Engineer: The target is the head-to-tail stopper from unclassified Caudoviricetes: MPDTDRLQNWLGQYFSVGNRVCRGARDGNTSSFKVGIVEGVNAEKRNVRVHWVATPAGWRDEHTYRIINSHSTCNVDTLFRLADTHLSEVVDYALTDVAMGVRP

The starting minibinder is: MSKEIEEYLREKLTKYVRKYVKDEKDVEKLVDVLFEKMVQFLGGVFRSVSDSLAITIIEEILQ

Structure prediction before any mutation:
Amino acid sequence: MPDTDRLQNWLGQYFSVGNRVCRGARDGNTSSFKVGIVEGVNAEKRNVRVHWVATPAGWRDEHTYRIINSHSTCNVDTLFRLADTHLSEVVDYALTDVAMGVRP
Amino acid sequence: MSKEIEEYLREKLTKYVRKYVKDEKDVEKLVDVLFEKMVQFLGGVFRSVSDSLAITIIEEILQ
């Protein structure tokens, strides 16, 4: 098995370009939920480059999201893959649109 | 995090761990470790979203 060819987080989820992901790790006194699309993986460094698409617009409001457009590289263990989680119609559309753009 | 979400998360982690570990003492210990990791890595979710969405995310992550 070519273990070094695939990148997993601590739960054993695999990550590929086009996957939906979320991040909600605490970072000192701040943390935020955000969702995005994988645009690149680096198994050697255990890093994942993500195009972030949405974050909640209000406190504990699952129906209101702010569409964002940012990019960052994250250690894979801070990410969770989401396949079918429904967030909102606008966010689901934006995620799908971005995912279509990064797929070869 | 609400008591309901905490109980739900522990239940799902226990089912997940039992797929790989048979000794119940080891199951309990590993569940405790994974619970703390979930809080560490998903704390923003548990604070930012409703309980219903948190449950949905937990279910998808721990399928």
């Amino acid at each position: 098995m070519p273990d070094t060819d695939r990148l997993q987080n601590w739960l054993g989820q695999y990550f590929s370009v086009g996957n939906r992901v979320c991040r909600g790790a605490r970072d000192g006194n701040t943390s935020s939920f955000k969702v995005g699309i994988v645009e690149g993986v680096n198994a050697e460094k255990r890093n994942v480059r993500v195009h972030w698409v949405a974050t909640p617009a209000g406190w504990r409001d699952e129906h209101t999201y702010r569409i964002i457009n940012s990019h960052s590289t994250c250690n894979v263990d801070t990410l969770f893959r989401l396949a079918d989680t429904h967030l909102s119609e606008v966010v689901d559309y934006a995620l799908t649109d971005v995912a279509m753009g990064v797929r070869p | 995090m609400s008591k309901e979400i905490e109980e739900y998360l522990r239940e799902k982690l226990t089912k997940y761990v039992r797929k790989y570990v048979k000794d119940e003492k080891d199951v309990e210990k590993l569940v405790d470790v994974l619970f703390e990791k979930m809080v560490q890595f998903l704390g923003g979710v548990f604070r930012s979203v409703s309980d219903s969405l948190a449950i949905t995310i937990i279910e998808e992550i721990l399928q």

Analyst: All structures and binding outcomes here are computed predictions, not measurements.

Engineer: Binder L42, in helix 2, rests against target F80. Would I regret ordering L42I?

Analyst: Probably; predicted binding gets far worse, with no reliable pose. Isoleucine branches next to the backbone, which may fit poorly here.

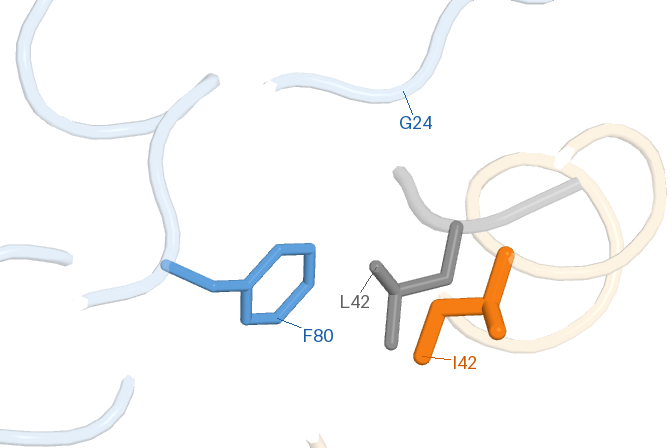
L42I near target G24 and F80, with the old side chain gray, the new orange and target residues blue. Throughout, dashed lines are the polar contacts of just the one model drawn; only those that persist from model to model count as bonds in the text.

Engineer: Binder L34 touches target W10, while loop residue V49 grazes target F33 and R60. Is L34F with V49L harmful or helpful?

Analyst: Very harmful, apparently: no convincing complex is predicted. Phenylalanine might crowd W10, but either edit could be responsible.

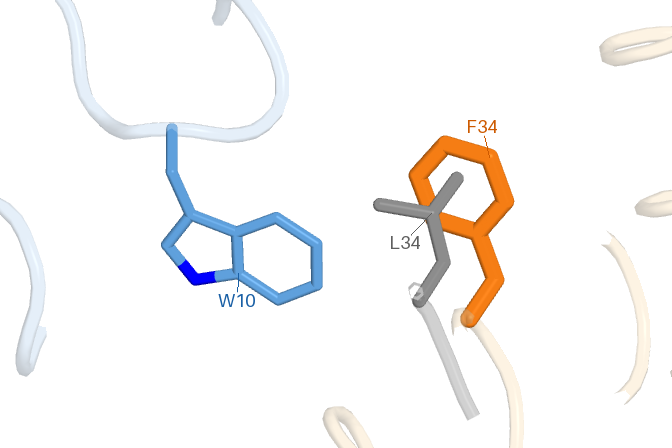
L34F beside target W10.

Engineer: In binder helix 3, S52 hydrogen-bonds to target E62 and I57 contacts target F33. What are V49I, S52A and I57W likely to do?

Analyst: Likely diminish binding sharply, with no dependable pose predicted. Losing serine's hydroxyl or adding tryptophan's bulk could matter, though neither is isolated.

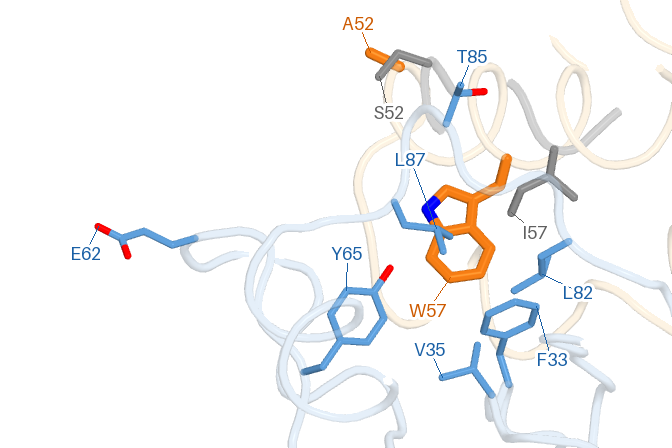
I57W and S52A with target residues including F33, E62 and L82.

Engineer: Binder M38 meets target W10, L42 meets target F80, and E60 lies along target L82 to T85. Would I regret M38V, L42Q and E60N?

Analyst: Probably; modelled binding is much worse and placement uncertain. The helix 2 edits may remove hydrophobic cover from those aromatic rings.

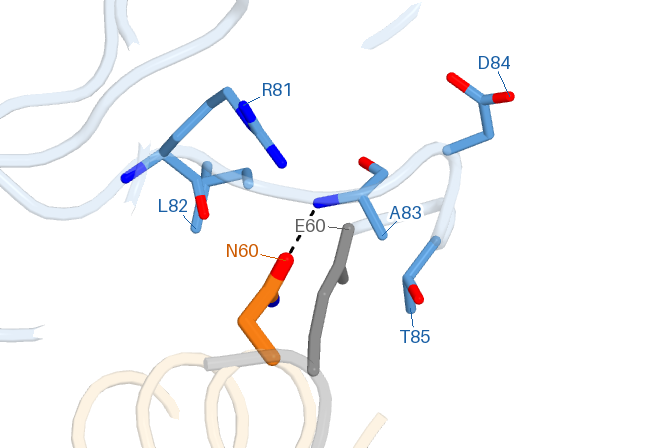
E60N alongside target R81 to T85.

Engineer: Binder F41 touches target W10, T78 and F80, and shares a backbone hydrogen bond with target A25. Is F41Q harmful or helpful?

Analyst: Helpful, by prediction, so this mutant becomes the reference, the design we build on. Glutamine keeps those contacts except T78. A slimmer, polar side chain may suit this spot better than a ring.

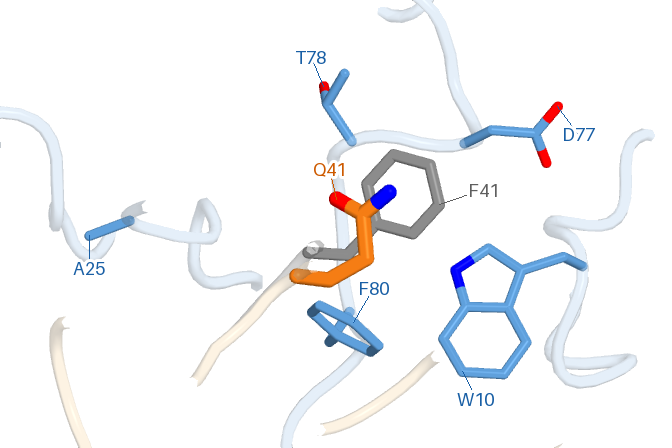
F41Q among target W10, A25, D77, T78 and F80.

Engineer: Binder V49 now skims target W59 and R60, and I57 touches target F33. What should V49M with I57L do?

Analyst: They're expected to enhance binding, and both carry forward. M49 reaches target F33 and W59, while L57 keeps F33 and adds target L87. That hydrophobic packing may outweigh what is lost: binder G44 and V45 release target A25, and binder R47 loses a salt bridge to target D27.

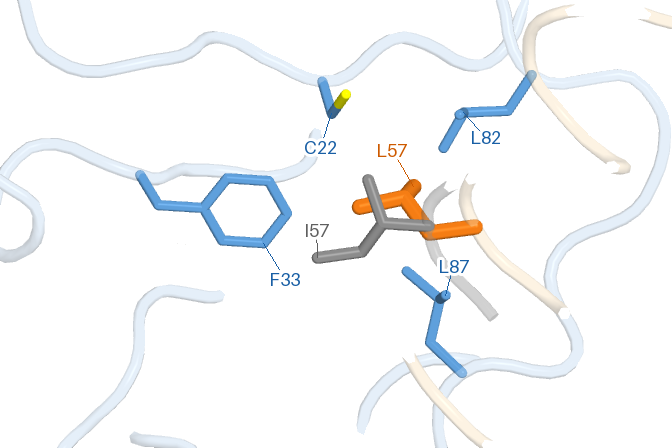
I57L near target C22, F33, L82 and L87.

Engineer: Binder K37 lies against target W10. Is K37W an order I'd regret?

Analyst: Probably; predicted binding falls steeply, leaving no trustworthy pose. A flexible chain may fit beside W10 where a bulky ring cannot.

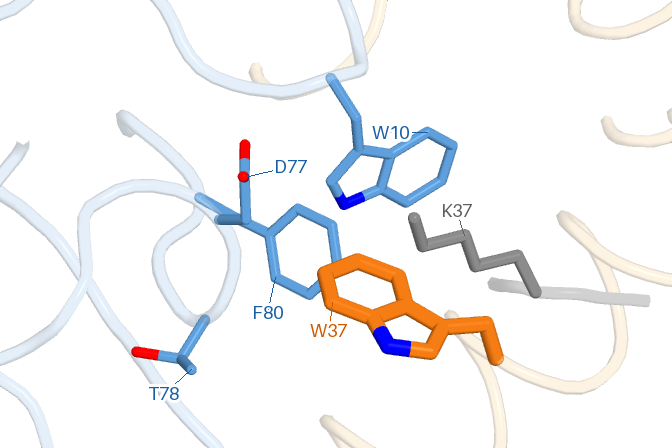
K37W with target W10, D77, T78 and F80.

Engineer: Binder L42 now contacts target F33 as well as F80. Is L42I harmful or helpful on this reference?

Analyst: Very harmful again in the prediction, with no settled pose. Since leucine and isoleucine are equal in size, shape or helix preference probably matters.

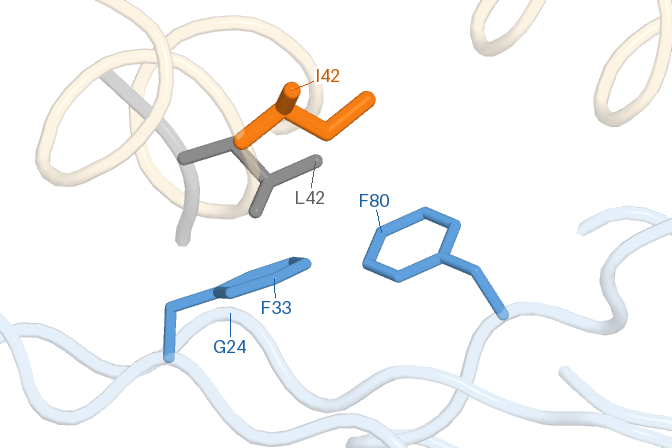
L42I with target G24, F33 and F80.

Engineer: Binder K37 touches target W10, and L53 hardly reaches target E62 and L87. What are K37R and L53E likely to do?

Analyst: Likely enhance binding, according to the prediction; both join the reference. R37 stays on W10, and E53 nestles against target H63 with a hydrogen bond, although binder L57 loses L87. The new bond may help, but so might the arginine.

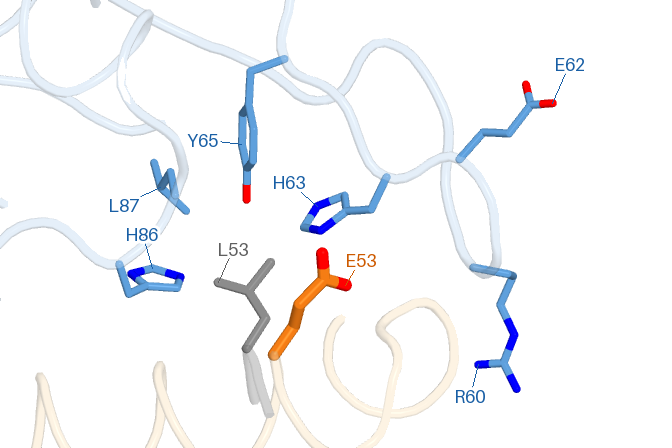
L53E with target residues including E62, H63 and L87.

Engineer: Binder G44 only brushes target G28 and T30. Would I regret G44S?

Analyst: No, predicted binding improves, and the edit stays. Serine settles against G28, perhaps filling a small gap while steadying helix 2.

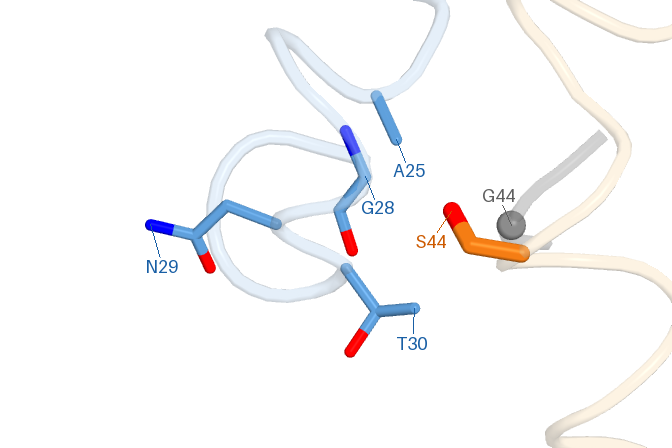
G44S beside target A25, G28, N29 and T30.

Engineer: Binder R47's backbone bonds to target R60, and T56 grazes target H86 and L87. Binder E60 touches target L82 and hydrogen-bonds to target A83, T85 and H86. Are R47K, T56L and E60F harmful or helpful?

Analyst: Strongly harmful, apparently, with no credible complex predicted. Phenylalanine cannot make glutamate's side-chain hydrogen bonds, which is one possible cause.

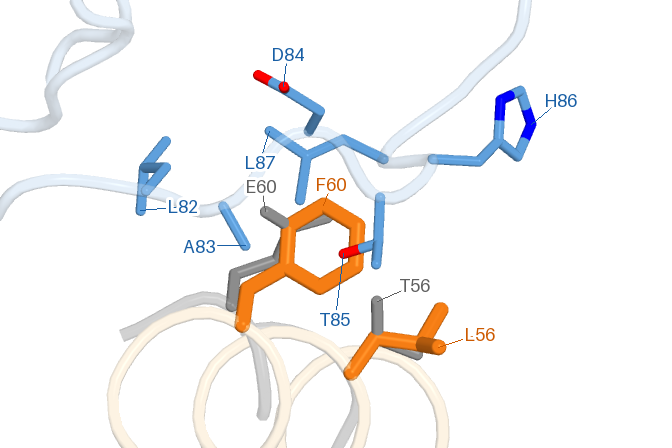
E60F and T56L, laid onto the earlier design's pose, with target L82 to L87.

Engineer: Binder Y16, in helix 1, leans on target L11 and bonds to its backbone. Binder L42 still meets target F33 and F80, and E60 the loop around target T85. What might Y16R, L42M and E60N do?

Analyst: They're predicted to enhance binding, and all carry forward. R16 keeps the L11 bond, M42 keeps both rings, and N60 bonds to target A83, T85 and H86 with less packing. Binder S50 gains a backbone bond to target R60. Removing negative charge near target D84 may help, but no edit earns sole credit.

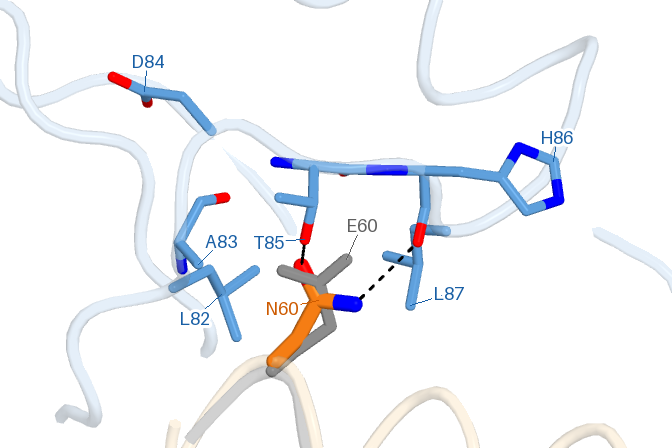
E60N alongside target L82 to L87.

Engineer: Binder E53 bonds to target H63, L57 contacts target F33 and L87, and L62 touches target L11. Would I regret E53L, L57V and L62E?

Analyst: Probably; computed binding is far worse and the pose unreliable. The mutant removes a hydrogen-bonding group, shortens a hydrophobic side chain and puts charge beside a leucine, any of which could hurt.

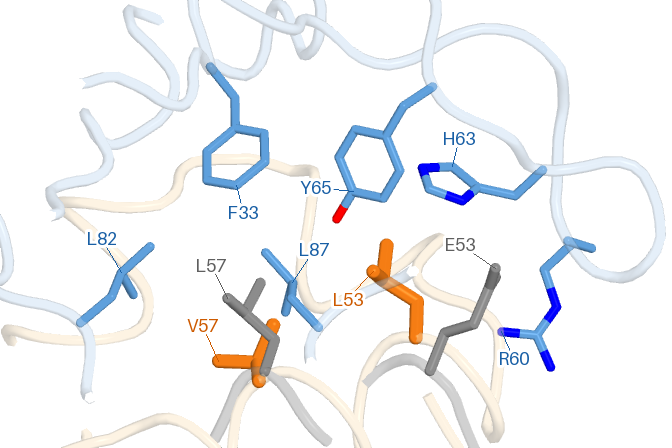
E53L and L57V, overlaid on the earlier design's pose, with target residues including F33, H63 and L87.

Engineer: Binder R47 holds target R60 through its own backbone. Is R47K alone harmful or helpful?

Analyst: Neither, apparently; predicted binding is about the same, so R47 stays. The bond survives, plausibly because it needs no particular side chain, and binder N60 picks up target L82 and L87. That points toward T56L or E60F in the earlier mutant.

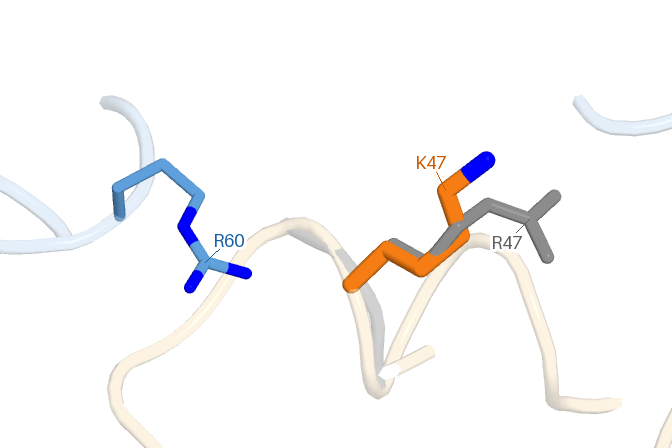
R47K beside target R60.

Engineer: Binder Q41 now touches target F80 and hydrogen-bonds to target W10 and the backbones of A25 and D77. Binder E53 bonds to target H63. What's Q41H with E53Y likely to do?

Analyst: Likely diminish binding, as modelled. H41 contacts W10 and F80 and keeps the A25 bond, while Y53 rests on H63. Their side-chain hydrogen bonds vanish, as do links from binder M49, S50 and D51 to target R60. Either loss could explain it.

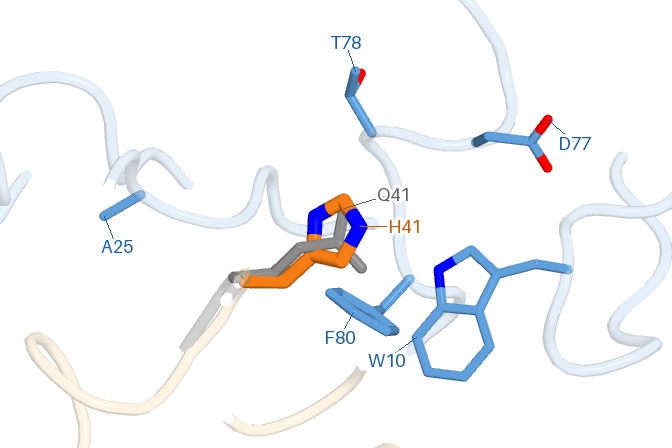
Q41H among target W10, A25, D77, T78 and F80.

Engineer: Starting from those same Q41 contacts, would I regret Q41R alone?

Analyst: Probably; predicted binding gets worse. Arginine retains target A25 and F80 but loses W10 and D77, and the same links to target R60 disappear. Glutamine's length and amide seem better matched here.

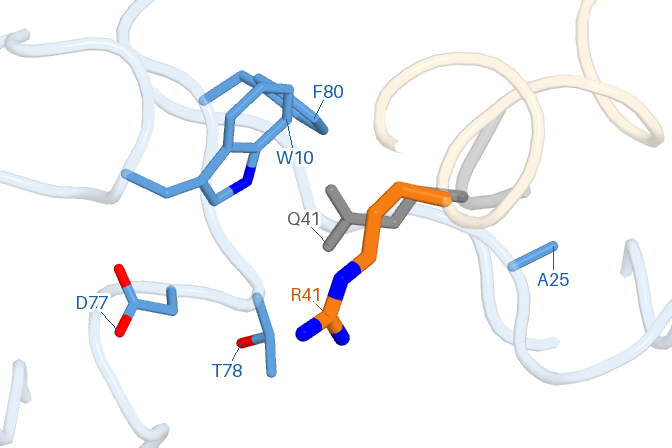
Q41R among target W10, A25, D77, T78 and F80.

Engineer: Binder S44 sits against target G28, and F46 scarcely meets target R60. Is S44N with F46D harmful or helpful?

Analyst: Very harmful, by prediction, with no clear pose. Asparagine may crowd G28, or aspartate may destabilize the binder's helix; F46's faint target contact explains little.

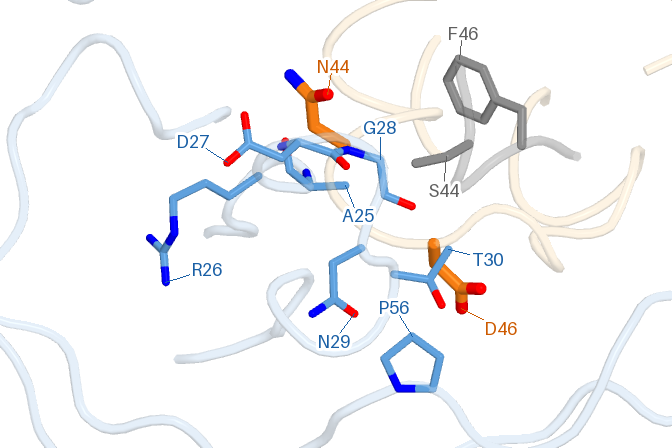
S44N and F46D with target A25 to T30 and P56.

Engineer: Binder D51 forms a salt bridge with target R60. What's D51Y likely to do?

Analyst: It's expected to diminish binding. Tyrosine finds no steady partner, and the backbones of binder R47, S48 and M49 release R60, despite added packing elsewhere. The bridge may hold R60 in position for those bonds.

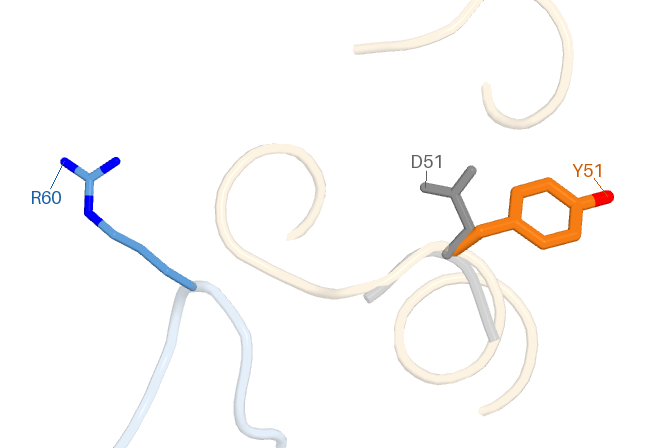
D51Y beside target R60.

Engineer: Which design is best overall?

Analyst: The one carrying Y16R, K37R, F41Q, L42M, G44S, V49M, L53E, I57L and E60N, predicted to bind far better than the start, with a confident interface: MSKEIEEYLREKLTKRVRKYVKDEKDVEKLVDVLFERMVQQMGSVFRSMSDSEAITLIENILQ

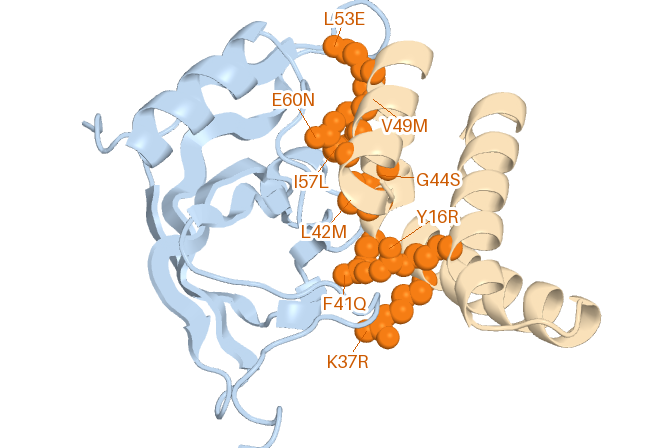
The final complex, with target pale blue, binder pale orange and side chains changed from the start as orange spheres.

Engineer: What does this target want from a binder?

Analyst: The predictions favor a hydrophobic center. Binder L34, M38 and flexible R37 cover target W10; binder M42, V45, L57 and I61 cover the patch formed by target F33 and F80; and binder L62 meets target L11. Position 42 accepts leucine or methionine.

Around that, they favor well-placed polar groups: glutamine at 41 for target W10 and D77, serine at 44 against target G28, and aspartate at 51 for target R60, which the binder's backbone at 47 to 50 also holds. Binder R16, E53 and N60 bond to target L11, H63 and the T85 loop respectively, though their support comes only from combined edits.

They disfavor isoleucine at 42, tryptophan at 37, phenylalanine or arginine at 41, and tyrosine at 51. Aromatics at 34, 53, 57 and 60 are suspect too, but none appears as a single edit.